# A minibinder's interface with a Methanoregula protein

The target is a putative transcriptional regulator from Methanoregula.

Target sequence: MNKKALLTFTKKDEEFVSALVATGTPRTVARVLVYLFKNTEGTMREIEHGTDLNEPQVSIALKHMEDHDWISVSAVAGSGMGRPSKKVALKIPVREIVDMIEEAQKSAIENRLALLKKAKGYVA

Starting binder sequence: MRERSPGNMTEEEFERLFERLRRLGTKMRAALELDIARYEEQGDYEAAEAAREQLQAIIRAFQ

All structures and binding outcomes here are computed predictions, not experimental measurements.

## The surface around target Phe16, Ala19 and Thr23

The first design makes the substitutions L32A/F62M. Binder Leu32 has no steady contact with the target, while Phe62 rests against target Ala19 and Thr23. According to the prediction, the pair makes the binder worse at holding the target, so the starting sequence remains the running best. Ala32 also lacks a partner, and Met62 only grazes target Ala22. Lost aromatic packing is a likely cause, although the two substitutions are not separated.

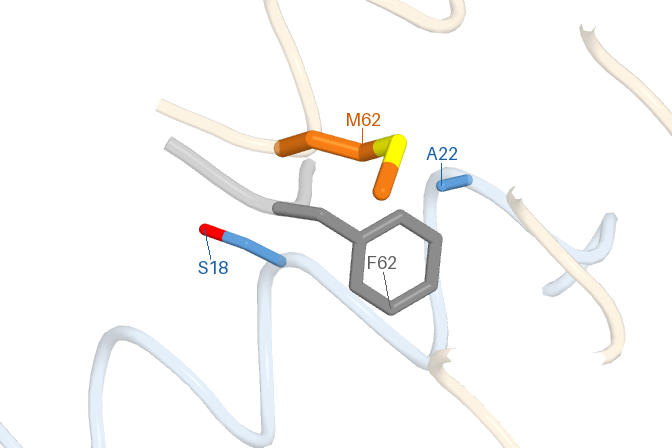
F62M near target Ser18 and Ala22, with the old binder laid onto the new pose, the old side chain in gray, the new one in orange and target residues in blue. The close-ups each come from a single predicted structure, whose polar contacts are dashed; the text goes by what most predictions agree on, which may be fewer bonds.

Next is E11Q/L21W/L24W/M28L. Binder Glu11 forms a salt bridge with target Lys12. Leu21, Leu24 and Met28 gather around target Thr23, and between them also touch Phe16, Ala19, Glu102, Gln105 and Ile109. These substitutions are predicted to make the binder bind far worse, and are dropped. No reliable bound arrangement emerges, so new contacts cannot be read. Two bulky tryptophans may overfill space that suits leucine.

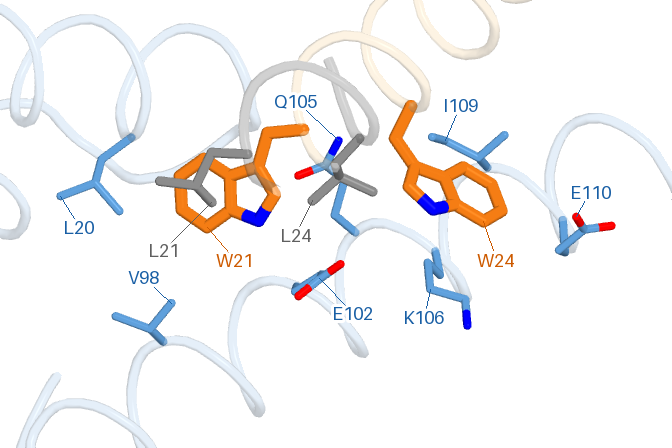
L21W/L24W with target Leu20, Val98, Glu102, Gln105 and Ile109.

In F14Y/R16E, the original binder Phe14 touches target Lys12 and Phe16, and Arg16 has no steady partner. The variant is modelled as a better binder than the running best and takes its place. Tyr14 stays against target Phe16, while binder Glu16 and Glu13 both form salt bridges with target Arg95. The charge reversal plausibly turns repulsion into attraction, though the tyrosine may also contribute.

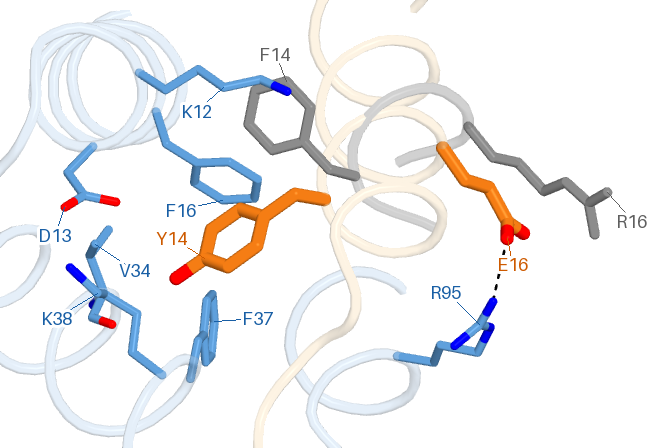
F14Y/R16E with target Lys12, Asp13, Phe16 and Arg95.

L21V/A57G shortens two binder side chains. Leu21 now lies against target Phe16, Ala19 and Leu20, and Ala57 brushes target Ala22. In the computational screen, the pair is predicted to weaken binding greatly, and is discarded. Val21 keeps target Ala19 and Leu20 but no longer reaches Phe16. Both new residues are also poorer helix formers, so packing and helix stability may suffer together.

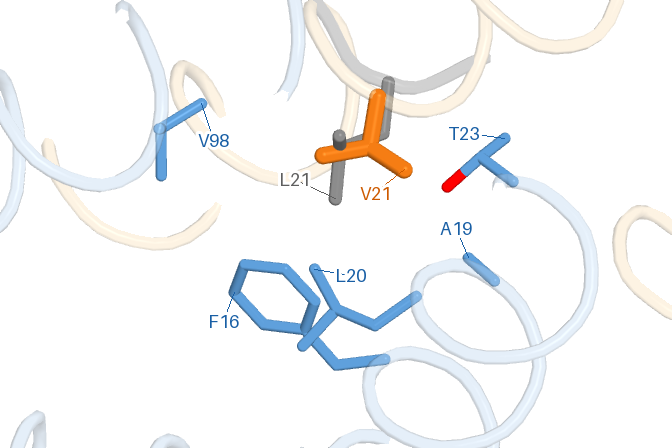
L21V with target Phe16, Ala19, Leu20, Thr23 and Val98.

## The target's long helix and the binder's N-terminal loop

A31M/D35E/A61V involves both binder helices. Ala31 touches target Ile109, Asp35 pairs with target Arg112, and Ala61 meets target Ser18. Following these substitutions, the complex is predicted to be more stable, and this becomes the running best. Met31 spreads across target Ile109, Arg112 and Leu113, Glu35 keeps the salt bridge and adds target Leu116, and Val61 covers target Ser18, Ala19 and Ala22. Each larger side chain covers more surface, so the benefit may be shared.

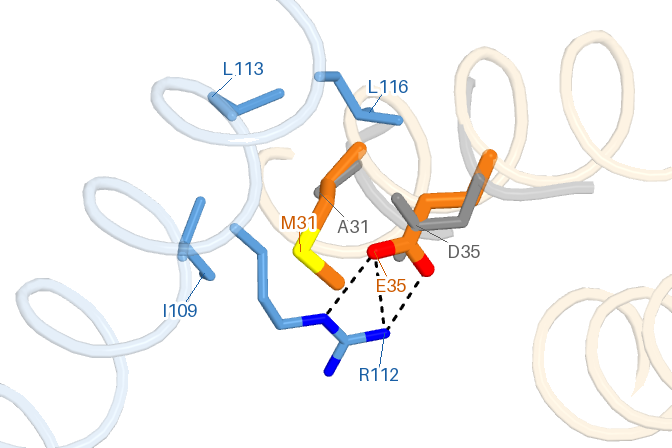
A31M/D35E with target Ile109, Arg112, Leu113 and Leu116.

Now consider P6A/Y14W/L24D/E35Y. Binder Pro6 touches target Thr40 and shares a backbone hydrogen bond with Val94. Tyr14 contacts target Lys12 and Phe16, Leu24 target Thr23 and Gln105, and Glu35 target Arg112 and Leu116. The variant's predicted grip is far looser than before, and it is set aside. Ala6 loses contact, Trp14 shifts to target Phe16, Phe37 and Lys38, and Tyr35 packs without a salt bridge. Asp24 brings a negative charge beside target Glu102, a repulsion that probably compounds these losses.

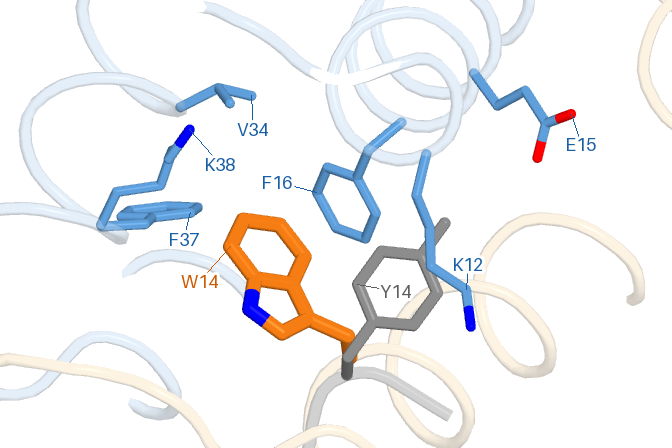
Y14W with target Lys12, Phe16, Phe37 and Lys38.

E11N/R38E replaces binder Glu11, paired with target Lys12, and Arg38, which leans on target Leu116. According to the prediction, the binder is about as good at holding the target, and the running best stands. Asn11 hydrogen-bonds to target Lys12, Glu38 touches target Leu116 and Lys120, and binder Gln42 reaches target Val123. The binder loop loses its backbone bonds to target Phe37 and Val94, so gains and losses may cancel.

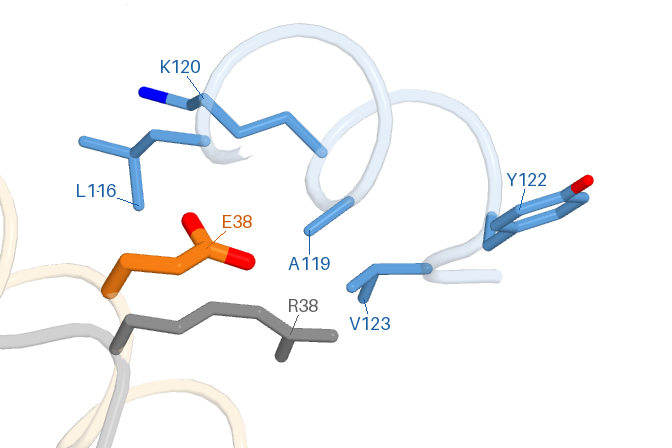
R38E with target Leu116, Ala119, Lys120, Tyr122 and Val123.

P6I/N8P/K27L/R38F alters both ends of the interface. Binder Pro6 and Asn8 make backbone hydrogen bonds to target Val94 and Phe37 respectively, Lys27 skims target Lys106 and Ile109, and Arg38 meets target Leu116. The set is predicted to make the binder bind better and is carried forward.

Ile6 now lies along target Leu90, Lys91, Ile92 and Pro93. Pro8 makes only light contact, but binder Met9 takes over the backbone bond to target Phe37. Leu27 settles against target Lys106, and Phe38 covers target Leu116, Ala119 and Lys120. Broader nonpolar packing and less positive charge near the target's lysines could both help.

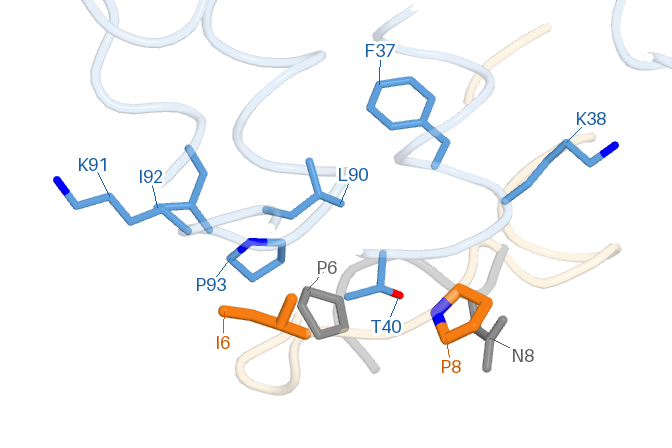
P6I/N8P with target Phe37, Thr40 and Leu90 through Pro93.

## Along the binder's first helix

In E3K/S5D/L17Y/F62M, binder Glu3 starts without a steady partner and Ser5 brushes target Pro93. Leu17 sits against target Phe16, Arg95 and Val98, and Phe62 against target Ala19 and Thr23. The variant is modelled as a worse binder than the running best and is not kept. Tyr17 adds target Val94, but binder Glu13 loses its salt bridge to target Arg95, and Met62 disengages. Methionine again appears a poor stand-in for the ring, though other changes may share the cost.

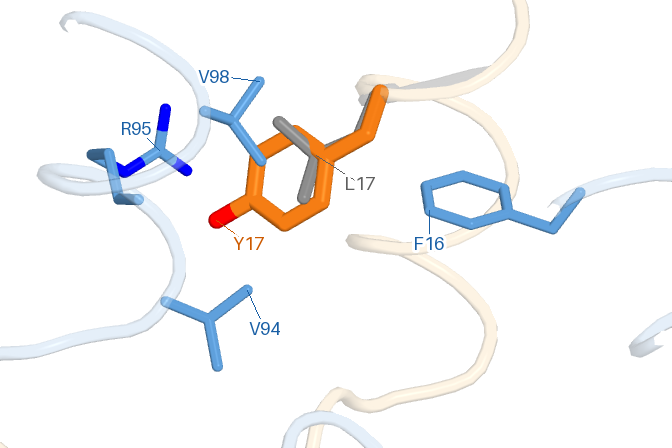
L17Y with target Phe16, Val94, Arg95 and Val98.

E15D/M28R changes binder Glu15, salt-bridged to target Lys12, and Met28, which touches target Thr23 and Ile109. The screen predicts weaker binding, so neither substitution is retained. The shorter Asp15 loses the bridge. Arg28 keeps methionine's partners, adds target Gly24 and hydrogen-bonds to the backbone of target Ala22, but binder Leu24, Leu27 and Val61 each give up some packing. A charged group may fit poorly among these nonpolar neighbours.

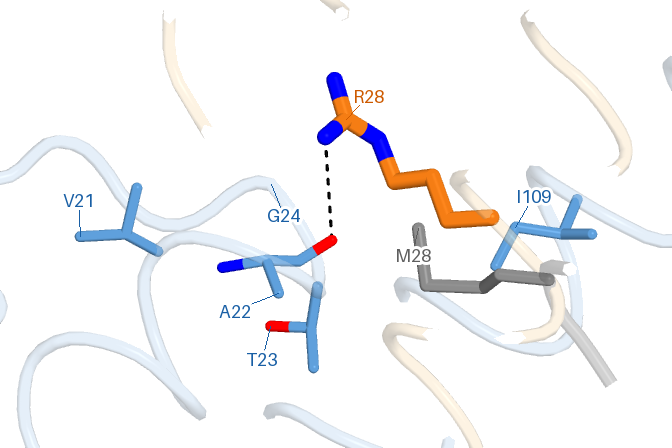
M28R with target Ala22, Thr23, Gly24 and Ile109.

M1Q/E13Q/Y14M/R20Q follows. Binder Met1 has no steady contact, Glu13 pairs with target Arg95, Tyr14 meets target Lys12 and Phe16, and Arg20 bridges to target Asp99 and Glu102. After these substitutions, the computed complex is about equally stable, leaving the running best unchanged. Gln13 disengages, but Gln20 hydrogen-bonds to both target acids, and Met14 covers target Lys12, Asp13 and Phe16. These salt bridges seem replaceable in this combination, perhaps because binder Glu16 still pairs with target Arg95.

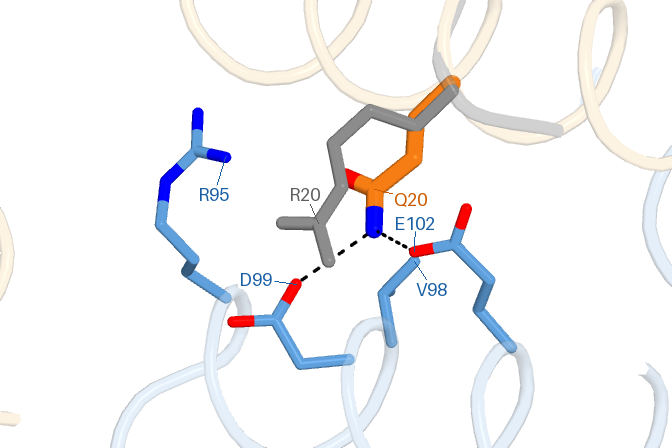
R20Q with target Arg95, Val98, Asp99 and Glu102.

In R2Q/I6V/M9R/L24I, binder Arg2 begins unpartnered and Ile6 lines target Leu90 through Pro93. Met9 nestles among target Phe16, Phe37 and Val94, and Leu24 touches target Thr23 and Gln105. The predicted grip is looser than before, and the design is dropped. Val6 keeps only target Leu90 and Pro93, and Arg9 loses both the packing and the backbone bond to target Phe37. Ile24 adds target Glu102 and Lys106, so the loop changes look the likelier cause.

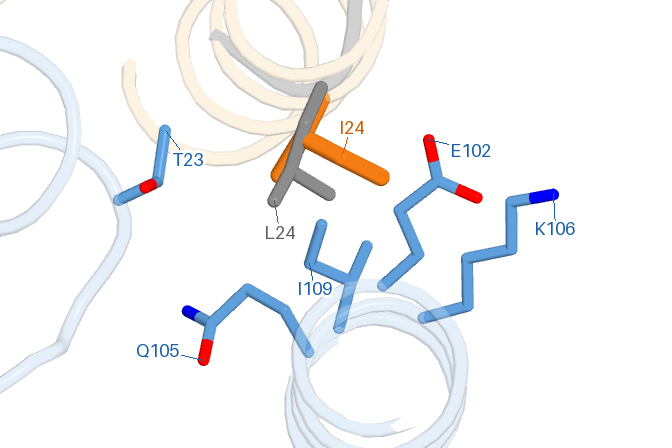
L24I with target Thr23, Glu102, Gln105, Lys106 and Ile109.

R2S/E16R/M28S/L32R replaces binder Arg2, which has no steady contact, Glu16 at target Arg95, Met28 at target Thr23 and Ile109, and Leu32, which grazes target Arg112. According to the prediction, the binder becomes far worse at holding the target, so the running best stays. Arg16 loses the salt bridge, Ser28 trades packing for a hydrogen bond to target Gln105, and Arg32 presses against the like-charged target Arg112. Mismatched charges and lost nonpolar bulk probably act together.

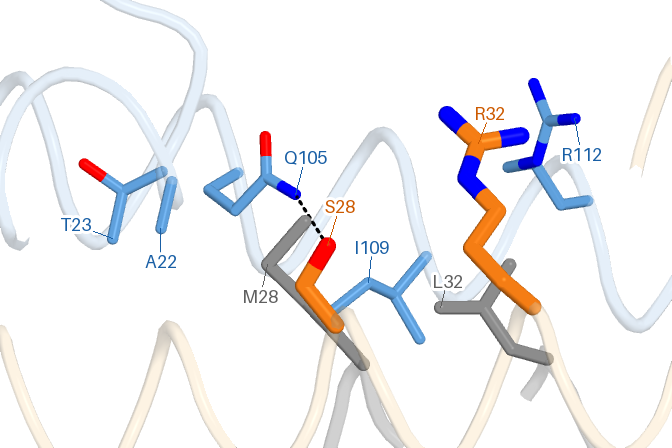
M28S/L32R with target Thr23, Gln105, Ile109 and Arg112.

## The binder's two helices and loop

E3D/M31R/E35S/F62M changes the unpartnered binder Glu3, Met31 on target Ile109, Arg112 and Leu113, Glu35 paired with target Arg112, and Phe62 on target Ala19 and Thr23. The binder is expected to bind far worse, and the set is rejected. Arg31 keeps the same neighbours, Ser35 cannot form the salt bridge, and Met62 loses steady contact. Adding positive charge beside target Arg112 while removing its acidic partner is probably costly, on top of losing the ring.

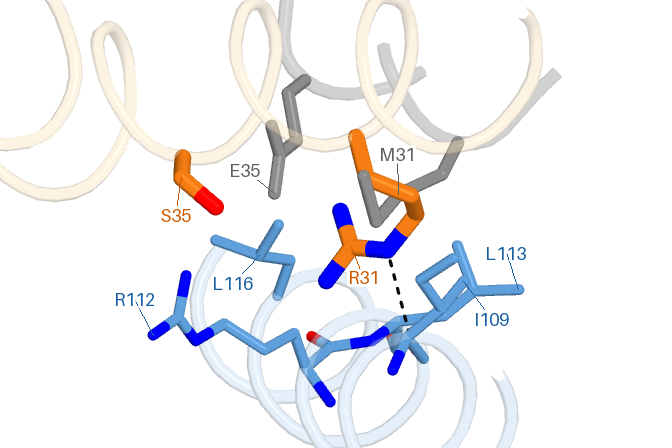
M31R/E35S with target Ile109, Arg112, Leu113 and Leu116.

In E15D/F18T/Q54E/F62Y, binder Glu15 initially pairs with target Lys12 and Gln54 lacks a steady partner. Phe18 covers target Glu15, Phe16 and Ala19, and Phe62 covers target Ala19 and Thr23. The variant is modelled as a far worse binder than the running best and is discarded. Asp15 keeps the salt bridge this time, and Glu54 gains one with target Arg112. However, Thr18 touches only target Phe16, and Tyr62 moves to target Ser18 and Ala22. The extra charge pair apparently cannot repay the packing lost around target Ala19.

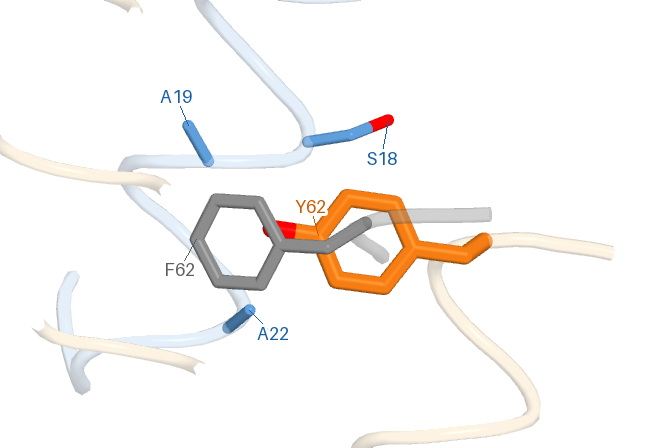
F62Y with target Ser18, Ala19 and Ala22, the old binder laid onto the new pose.

R4T/P8H/G25T/I58Y mostly replaces light contacts: binder Arg4 skims target Pro93, Pro8 target Phe37, Lys38 and Thr40, and Gly25 target Thr23. Ile58 rests on target Ala22. The screen predicts much weaker binding, and the design is not kept. Thr4 disengages and His8 only brushes target Thr40. Thr25 and Tyr58 both meet target Ala22, with Tyr58 bonding to its backbone, while binder Met9 and Tyr14 lose their bonds to the target backbone. Crowding or a looser loop is possible, but the contacts do not explain so large a decline.

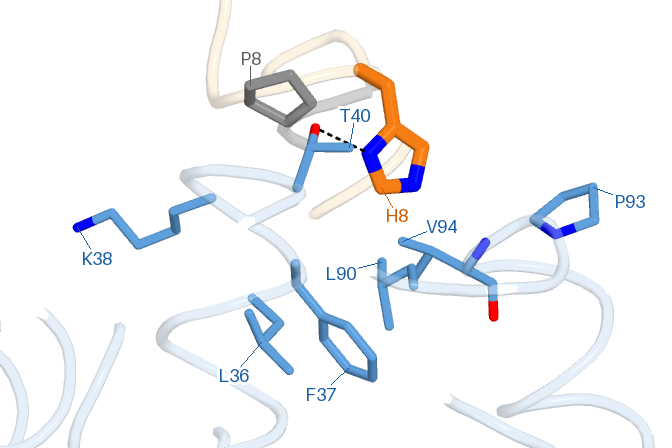
P8H with target Phe37, Lys38, Thr40, Pro93 and Val94.

I6P/F18W replaces binder Ile6, along target Leu90 through Pro93, and Phe18, on target Glu15, Phe16 and Ala19. The predicted grip is about as tight as before, and the running best is retained. Pro6 keeps target Leu90 and Ile92, and Trp18 keeps the phenylalanine's partners, although binder Met9 leaves target Phe16. Enough nonpolar packing seems to survive.

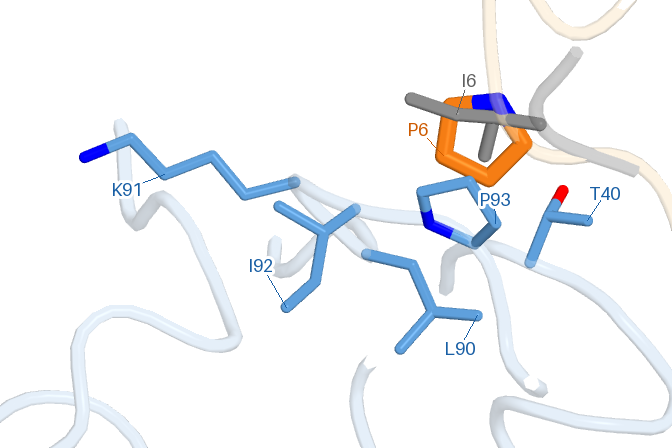
I6P with target Thr40 and Leu90 through Pro93.

## The whole interface

The best design overall combines F14Y/R16E, A31M/D35E/A61V and P6I/N8P/K27L/R38F. It is predicted to bind far better than the start, with a confidently modelled interface.

Final binder sequence: MRERSIGPMTEEEYEELFERLRRLGTLMRAMLELEIAFYEEQGDYEAAEAAREQLQAIIRVFQ

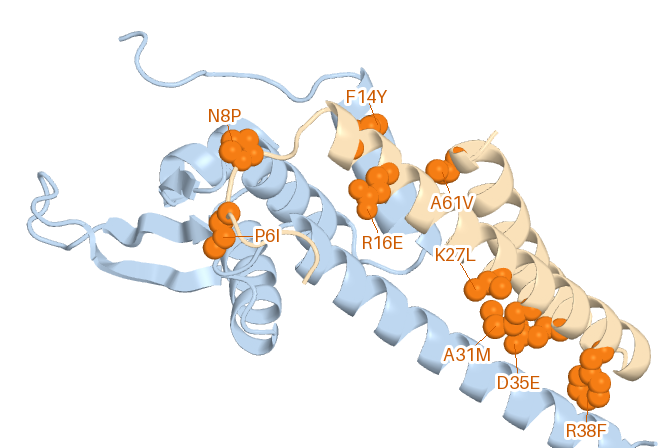
The final complex, with the target in pale blue, the binder in pale orange and side chains that differ from the start as orange spheres.

Because every design changes several residues, preferences at single positions remain inferences. The predictions favor a nonpolar core over target Phe16, Ala19 and Thr23: binder leucines at 17, 21 and 24, an aromatic ring at 18 and methionine at 28, joined by Ile58, Val61 and Phe62 from the second helix. Position 14 appears to accept tyrosine or methionine. They also favor extending this packing, with binder Leu27, Met31 and Phe38 along the target's long helix, and Met9 and a nonpolar residue at 6 in the loop.

Among charges, the predictions favor binder glutamates at 16 and 35, facing target Arg95 and Arg112, while positions 11, 13 and 20 tolerate neutral polar residues. They argue against designs that put charges at binder positions 9, 24, 28 or 31, bring arginine near the target's arginines, shrink or greatly enlarge Leu21, crowd target Ala22, or give up the phenyl ring at 62.